The target is a ribbon-helix-helix domain-containing protein from Alphaproteobacteria.

Target sequence: MGVAELIKRSVTLRGHRTSVALEAAFWAALDEWAVRRGVPVAQLILDADLKRGSQGLASTLRVELLAAARRGELSPHKP

Starting minibinder sequence: SPYMKEVKVKNLSSEEAVNRVVDAMVELLRERGREVSEKDIEKLKREVREKFKEIEEEGSERGELAIEDLGVALTLYKDKEGVRLFIVLLR

Predicted starting complex, target first:
């Protein structure tokens, strides 16, 4: 289990290029959340980028995913 | 989803791949009643082409591109067999 291992995705938002690094479990959760909300992953990342203020994008996404899980928006039975 | 198209290409190095993705973007935008000008199409081509270049140069296996002012996004999955590209409308 690669708990410390980060997987990078190349992301371009509003003309700005960046790389988002998340653990595999968080990428899987983000993909699931996108499906459940009926929106593209890019939309969720954009929303996080717009709301993060001075917080890092990866950190914001992890916090958002934790909140989504607590609200039952991520299935514990299957991704 | 009625607001998603999938494009499969063998690699990201050809203008044909760029054109296929942009054609799908234009089709989705027009299906939603959006006007898509020649300038918009040229912007889409530039954005997609540059993203493909970036993916190839970085060796990334996955990319996300949001073209916010035109309301369209691209999610890209690259593996050993080719590239799957999902074109979706932004909300």

All structures and outcomes here are computed rather than measured, with binding predicted from a model's score for the interface.

The first step mutates Glu68 to Asp in a binder loop; it is predicted to boost binding and becomes the running best. The starting design has no reliable placement on the target, whereas Asp68 rests against target Arg14 and Leu46. Since the charge is unchanged, the shorter side chain probably fits better.

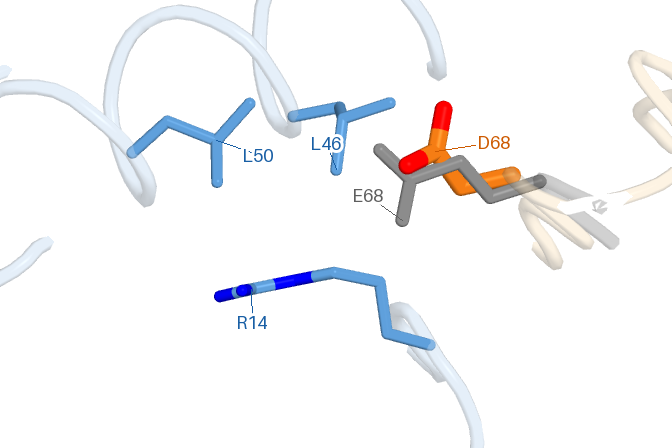
Glu68 to Asp, with the old side chain gray, the new one orange, and target Arg14, Leu46 and Leu50 blue. Each close-up shows one of several predicted models, with close polar atoms joined by dashes; the description keeps to bonds found in a majority of the models.

Mutating Arg91 to Trp at the binder's C-terminus is far inferior by the score, so Arg stays. Arg91 lies against target Val39 and Gln43, with a backbone hydrogen bond to Gln43 and a salt bridge to Asp47. The variant cannot be placed with confidence, perhaps because the rigid indole is too bulky.

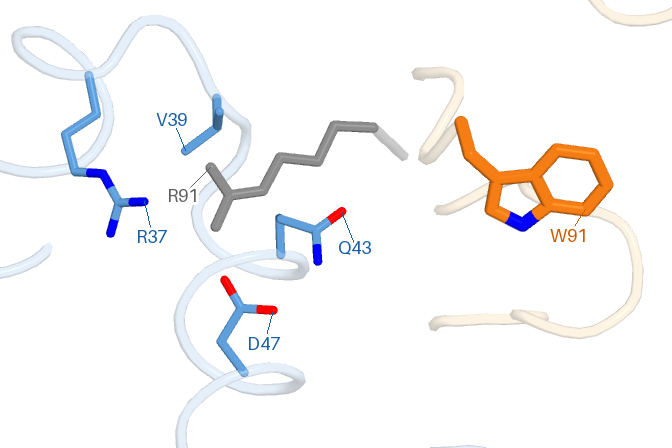
Arg91 to Trp beside target Arg37, Val39, Gln43 and Asp47.

Asp68 to Pro, back in the binder loop, is superior by the score and is carried forward. Proline meets the same target residues, Arg14 and Leu46, so a negative charge appears unnecessary. Its compact ring may preserve the fit while stiffening the loop.

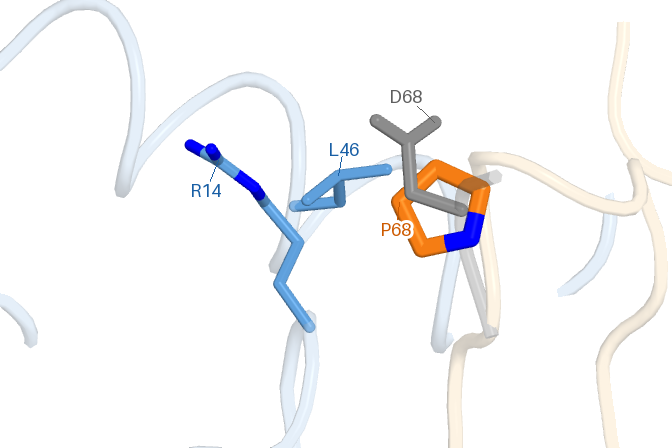
Asp68 to Pro with target Arg14 and Leu46.

On the binder's second strand, Arg62 to Lys is predicted to diminish binding sharply and is discarded. Both residues pair backbone to backbone with target Ser10 and lie against target Arg9 despite sharing its charge. These unchanged contacts do not explain the loss.

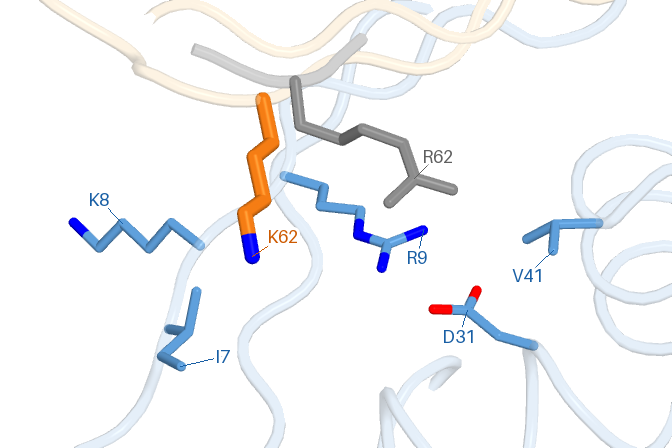
Arg62 to Lys near target Ile7, Lys8 and Arg9.

The next step, Lys51 to Glu in the binder's second helix, is inferior by the score and is dropped. Lys51 packs against and hydrogen bonds to target Ser10 and Thr12. Glu keeps a bond to Thr12 and gains a salt bridge to target Arg17, but gives up Ser10, while binder Glu54 loses its own bond to Thr12. Those losses seem to outweigh the new charge pair.

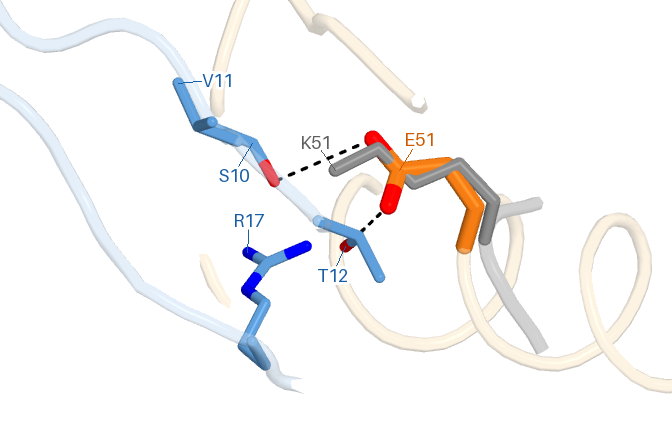
Lys51 to Glu with target Ser10, Val11, Thr12 and Arg17.

Ala66 to Asn, on the binder's second strand, is predicted to diminish binding greatly, and Ala is retained. The Ala66 backbone hydrogen bonds to the backbone of target Thr12 and Arg14, whereas Asn yields no dependable complex. A larger, polar side chain may hold the strands apart.

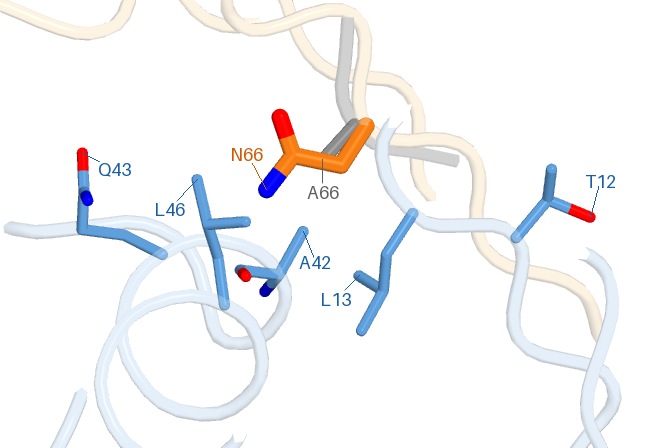
Ala66 to Asn, overlaid on the earlier design's pose, with target Thr12, Leu13, Ala42, Gln43 and Leu46.

Combining Glu58 to Gln in the binder's second helix with Arg62 to Lys is far inferior by the score, and neither is kept. Glu58's salt bridge to target Arg17 gives way to a glancing contact with target Ser10. Lys62 reproduces the arginine's contacts, and binder Glu64 newly meets target Ile45. Because Lys62 alone carries a large penalty, the effect of Gln58 is unclear.

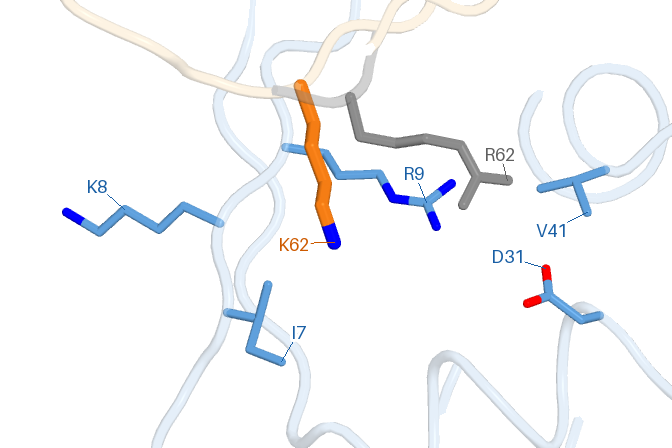
Arg62 to Lys in the double mutant, near target Ile7, Lys8 and Arg9.

A charge reversal in the same binder helix, Glu54 to Lys, is predicted to diminish binding severely and is not adopted. Glu54 hydrogen bonds to target Ser10 and Thr12 and forms a salt bridge with target Arg17 while lying against it. With lysine the binder finds no convincing position, plausibly because attraction to Arg17 turns into repulsion.

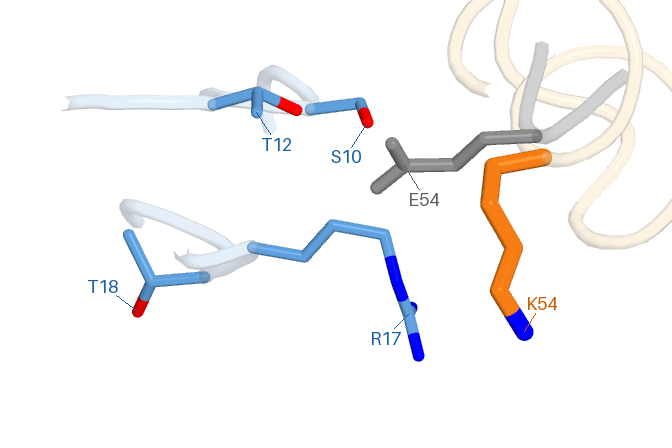
Glu54 to Lys with target Ser10, Thr12, Arg17 and Thr18.

Changing binder Glu58 to Val is inferior by the score, leaving the running best unchanged. Valine makes no lasting contact with the target, and the missing salt bridge to target Arg17 is a likely cost. Its branched side chain also tends to suit helices poorly.

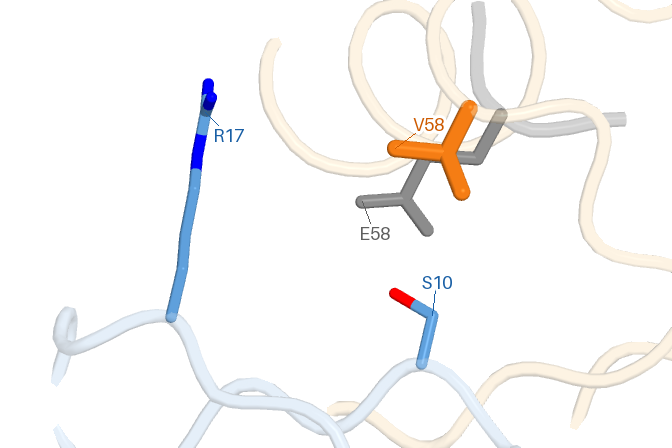
Glu58 to Val with target Ser10 and Arg17.

Glu64 to His, on the binder's second strand, is superior by the score and joins the running best. Backbone pairing with target Ser10 and Thr12 persists, as does packing against Val11 and Val41. The salt bridge to target Arg9 becomes a hydrogen bond, and histidine adds packing against Arg9 and Ala42, while binder Ala73 now reaches target Pro40. A polar ring may suit this partly hydrophobic site better than a carboxylate.

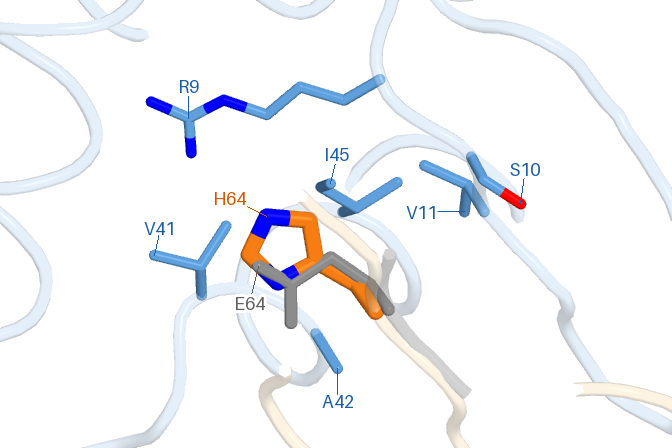
Glu64 to His among target Arg9, Val11, Val41 and Ala42.

At the binder's C-terminus, Arg91 to Val is predicted to diminish binding steeply and is set aside. In the running best, Arg91 touches target Val39 and hydrogen bonds to the backbone of target Arg37 and, through its own backbone, to Gln43. With valine the docking becomes uncertain, suggesting that a short, branched residue cannot replace a long, flexible, polar one.

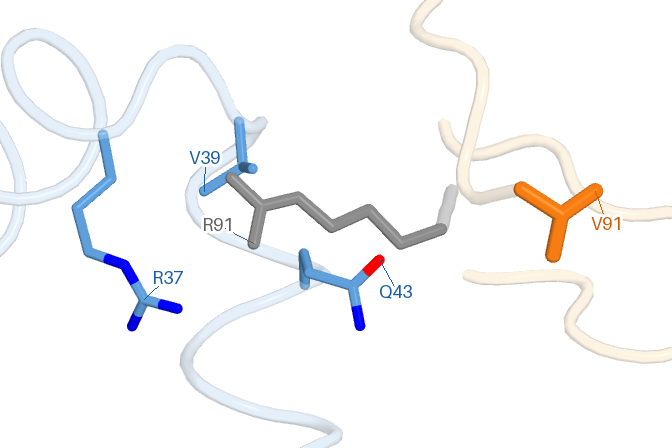
Arg91 to Val, overlaid on the earlier design's pose, with target Arg37, Val39 and Gln43.

Ala73 to Arg, on the binder's third strand, is far inferior by the score, so Ala remains. The alanine sits against target Pro40, and the arginine variant has no trustworthy pose. A gap that fits a methyl group probably cannot take a long, charged side chain.

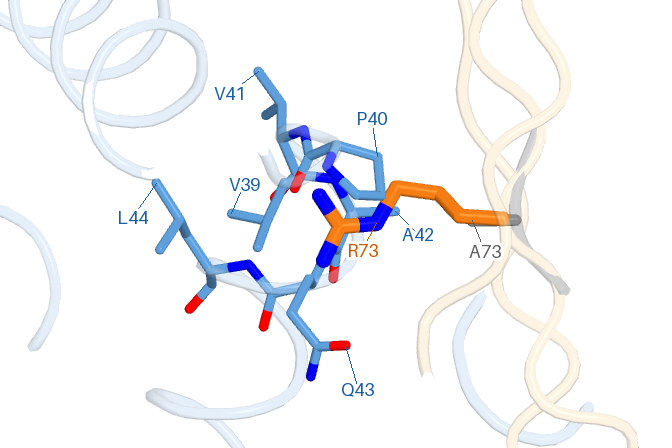
Ala73 to Arg, overlaid on the earlier design's pose, with target Val39, Pro40, Val41 and Gln43.

On the binder's fourth strand, Val88 to Met is predicted to boost binding greatly and enters the running best. Valine touches only target Pro40, whereas methionine covers both Pro40 and Val39. Its longer, flexible side chain seems to spread further across this hydrophobic loop.

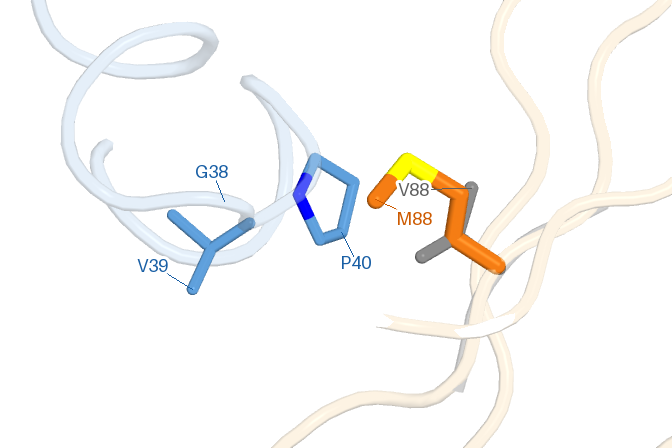
Val88 to Met with target Gly38, Val39 and Pro40.

Two binder mutations together, Glu54 to His and Ser60 to Phe, are superior by the score, and both are carried forward. His54 still lies against target Arg17 but loses the salt bridge, and it touches and hydrogen bonds to target Ser10 in place of the bond to Thr12. In the loop after the helix, Ser60 only grazes target Ser10, while Phe60 rests on Lys8, Arg9, Ser10 and Ser19. Binder Lys51 loses its packing against target Ser10 and Thr12 and its bond to the Ser10 backbone. The broad aromatic contact may outweigh these losses, but neither mutation is tested alone.

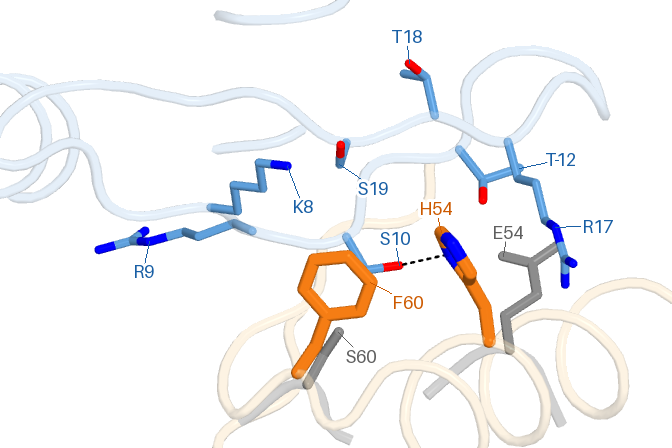
Glu54 to His and Ser60 to Phe with target Lys8, Arg9, Ser10, Arg17 and Ser19.

Binder Lys51 to Met leaves predicted binding about the same, and the running best keeps Lys. Hydrogen bonds to target Ser10 and Thr12 shrink to a faint touch on Thr12. New contacts nearby may compensate: binder Glu47 bonds to the backbone of target Gly15, and binder His54 and Ile55 meet target Thr18 and Ser10, respectively.

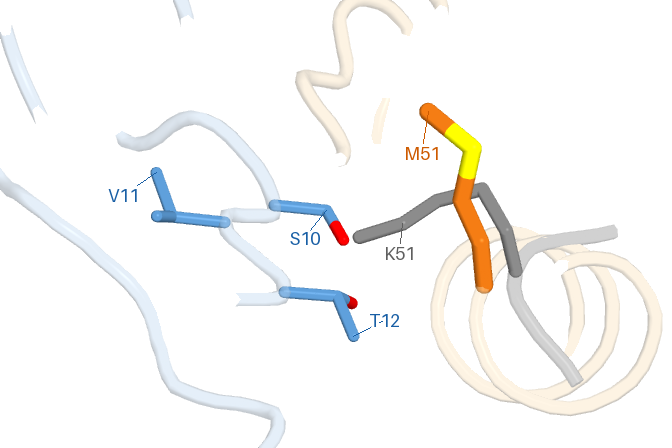
Lys51 to Met with target Ser10, Val11 and Thr12.

Pairing Leu90 to Phe with Arg91 to Gln in the binder's tail is roughly equivalent by the score, and neither is taken up. Phe90 keeps leucine's contact with target Gln43 and adds Leu46, while binder Ala66 gains target Ala42. Gln91, like arginine, touches target Val39 and bonds through its backbone to Gln43. A positive charge thus appears dispensable here, at least beside Phe90.

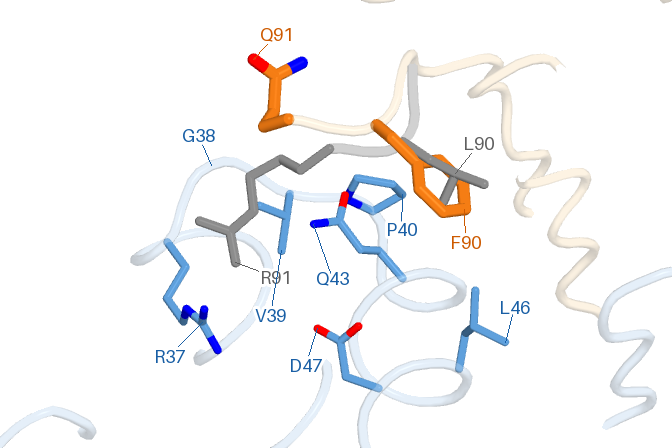
Leu90 to Phe and Arg91 to Gln with target Val39, Gln43 and Leu46.

The overall best design carries His54, Phe60, His64, Pro68 and Met88. It is far superior to the start by the score, and its interface is predicted with confidence.

Final minibinder sequence: SPYMKEVKVKNLSSEEAVNRVVDAMVELLRERGREVSEKDIEKLKREVREKFKHIEEEGFERGHLAIPDLGVALTLYKDKEGVRLFIMLLR

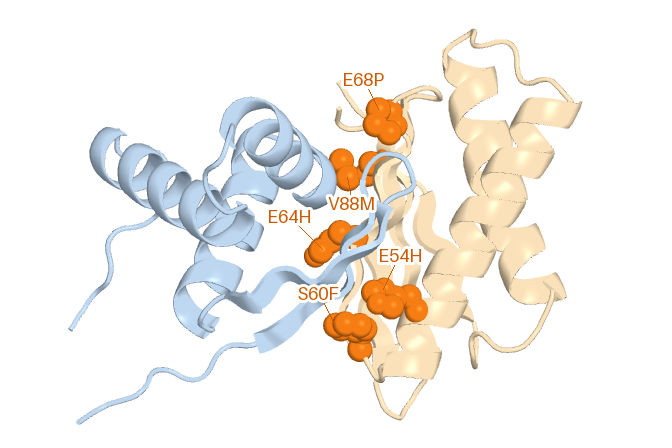
The whole final complex, with the target pale blue, the binder pale orange, and side chains that differ from the start as orange spheres.

The predictions favor a binder that pairs a strand with target Ser10 and Thr12 through the backbone of positions 62, 64 and 66. Along that strand they prefer Arg at 62, His at 64 and a small Ala at 66, followed by a compact Pro68 against target Arg14 and Leu46. The hydrophobic target loop at Val39 and Pro40 is best served by a small residue at binder position 73 and a longer nonpolar one at 88, with a flexible, polar residue at 91. Around target Ser10 and Arg17, the predictions favor binder His54 and Phe60 as a pair, Glu at 58, and Lys or Met at 51. They disfavor larger side chains at 66 and 73, Lys at 54 or 62, Glu at 51, Val at 58, and Trp or Val at 91.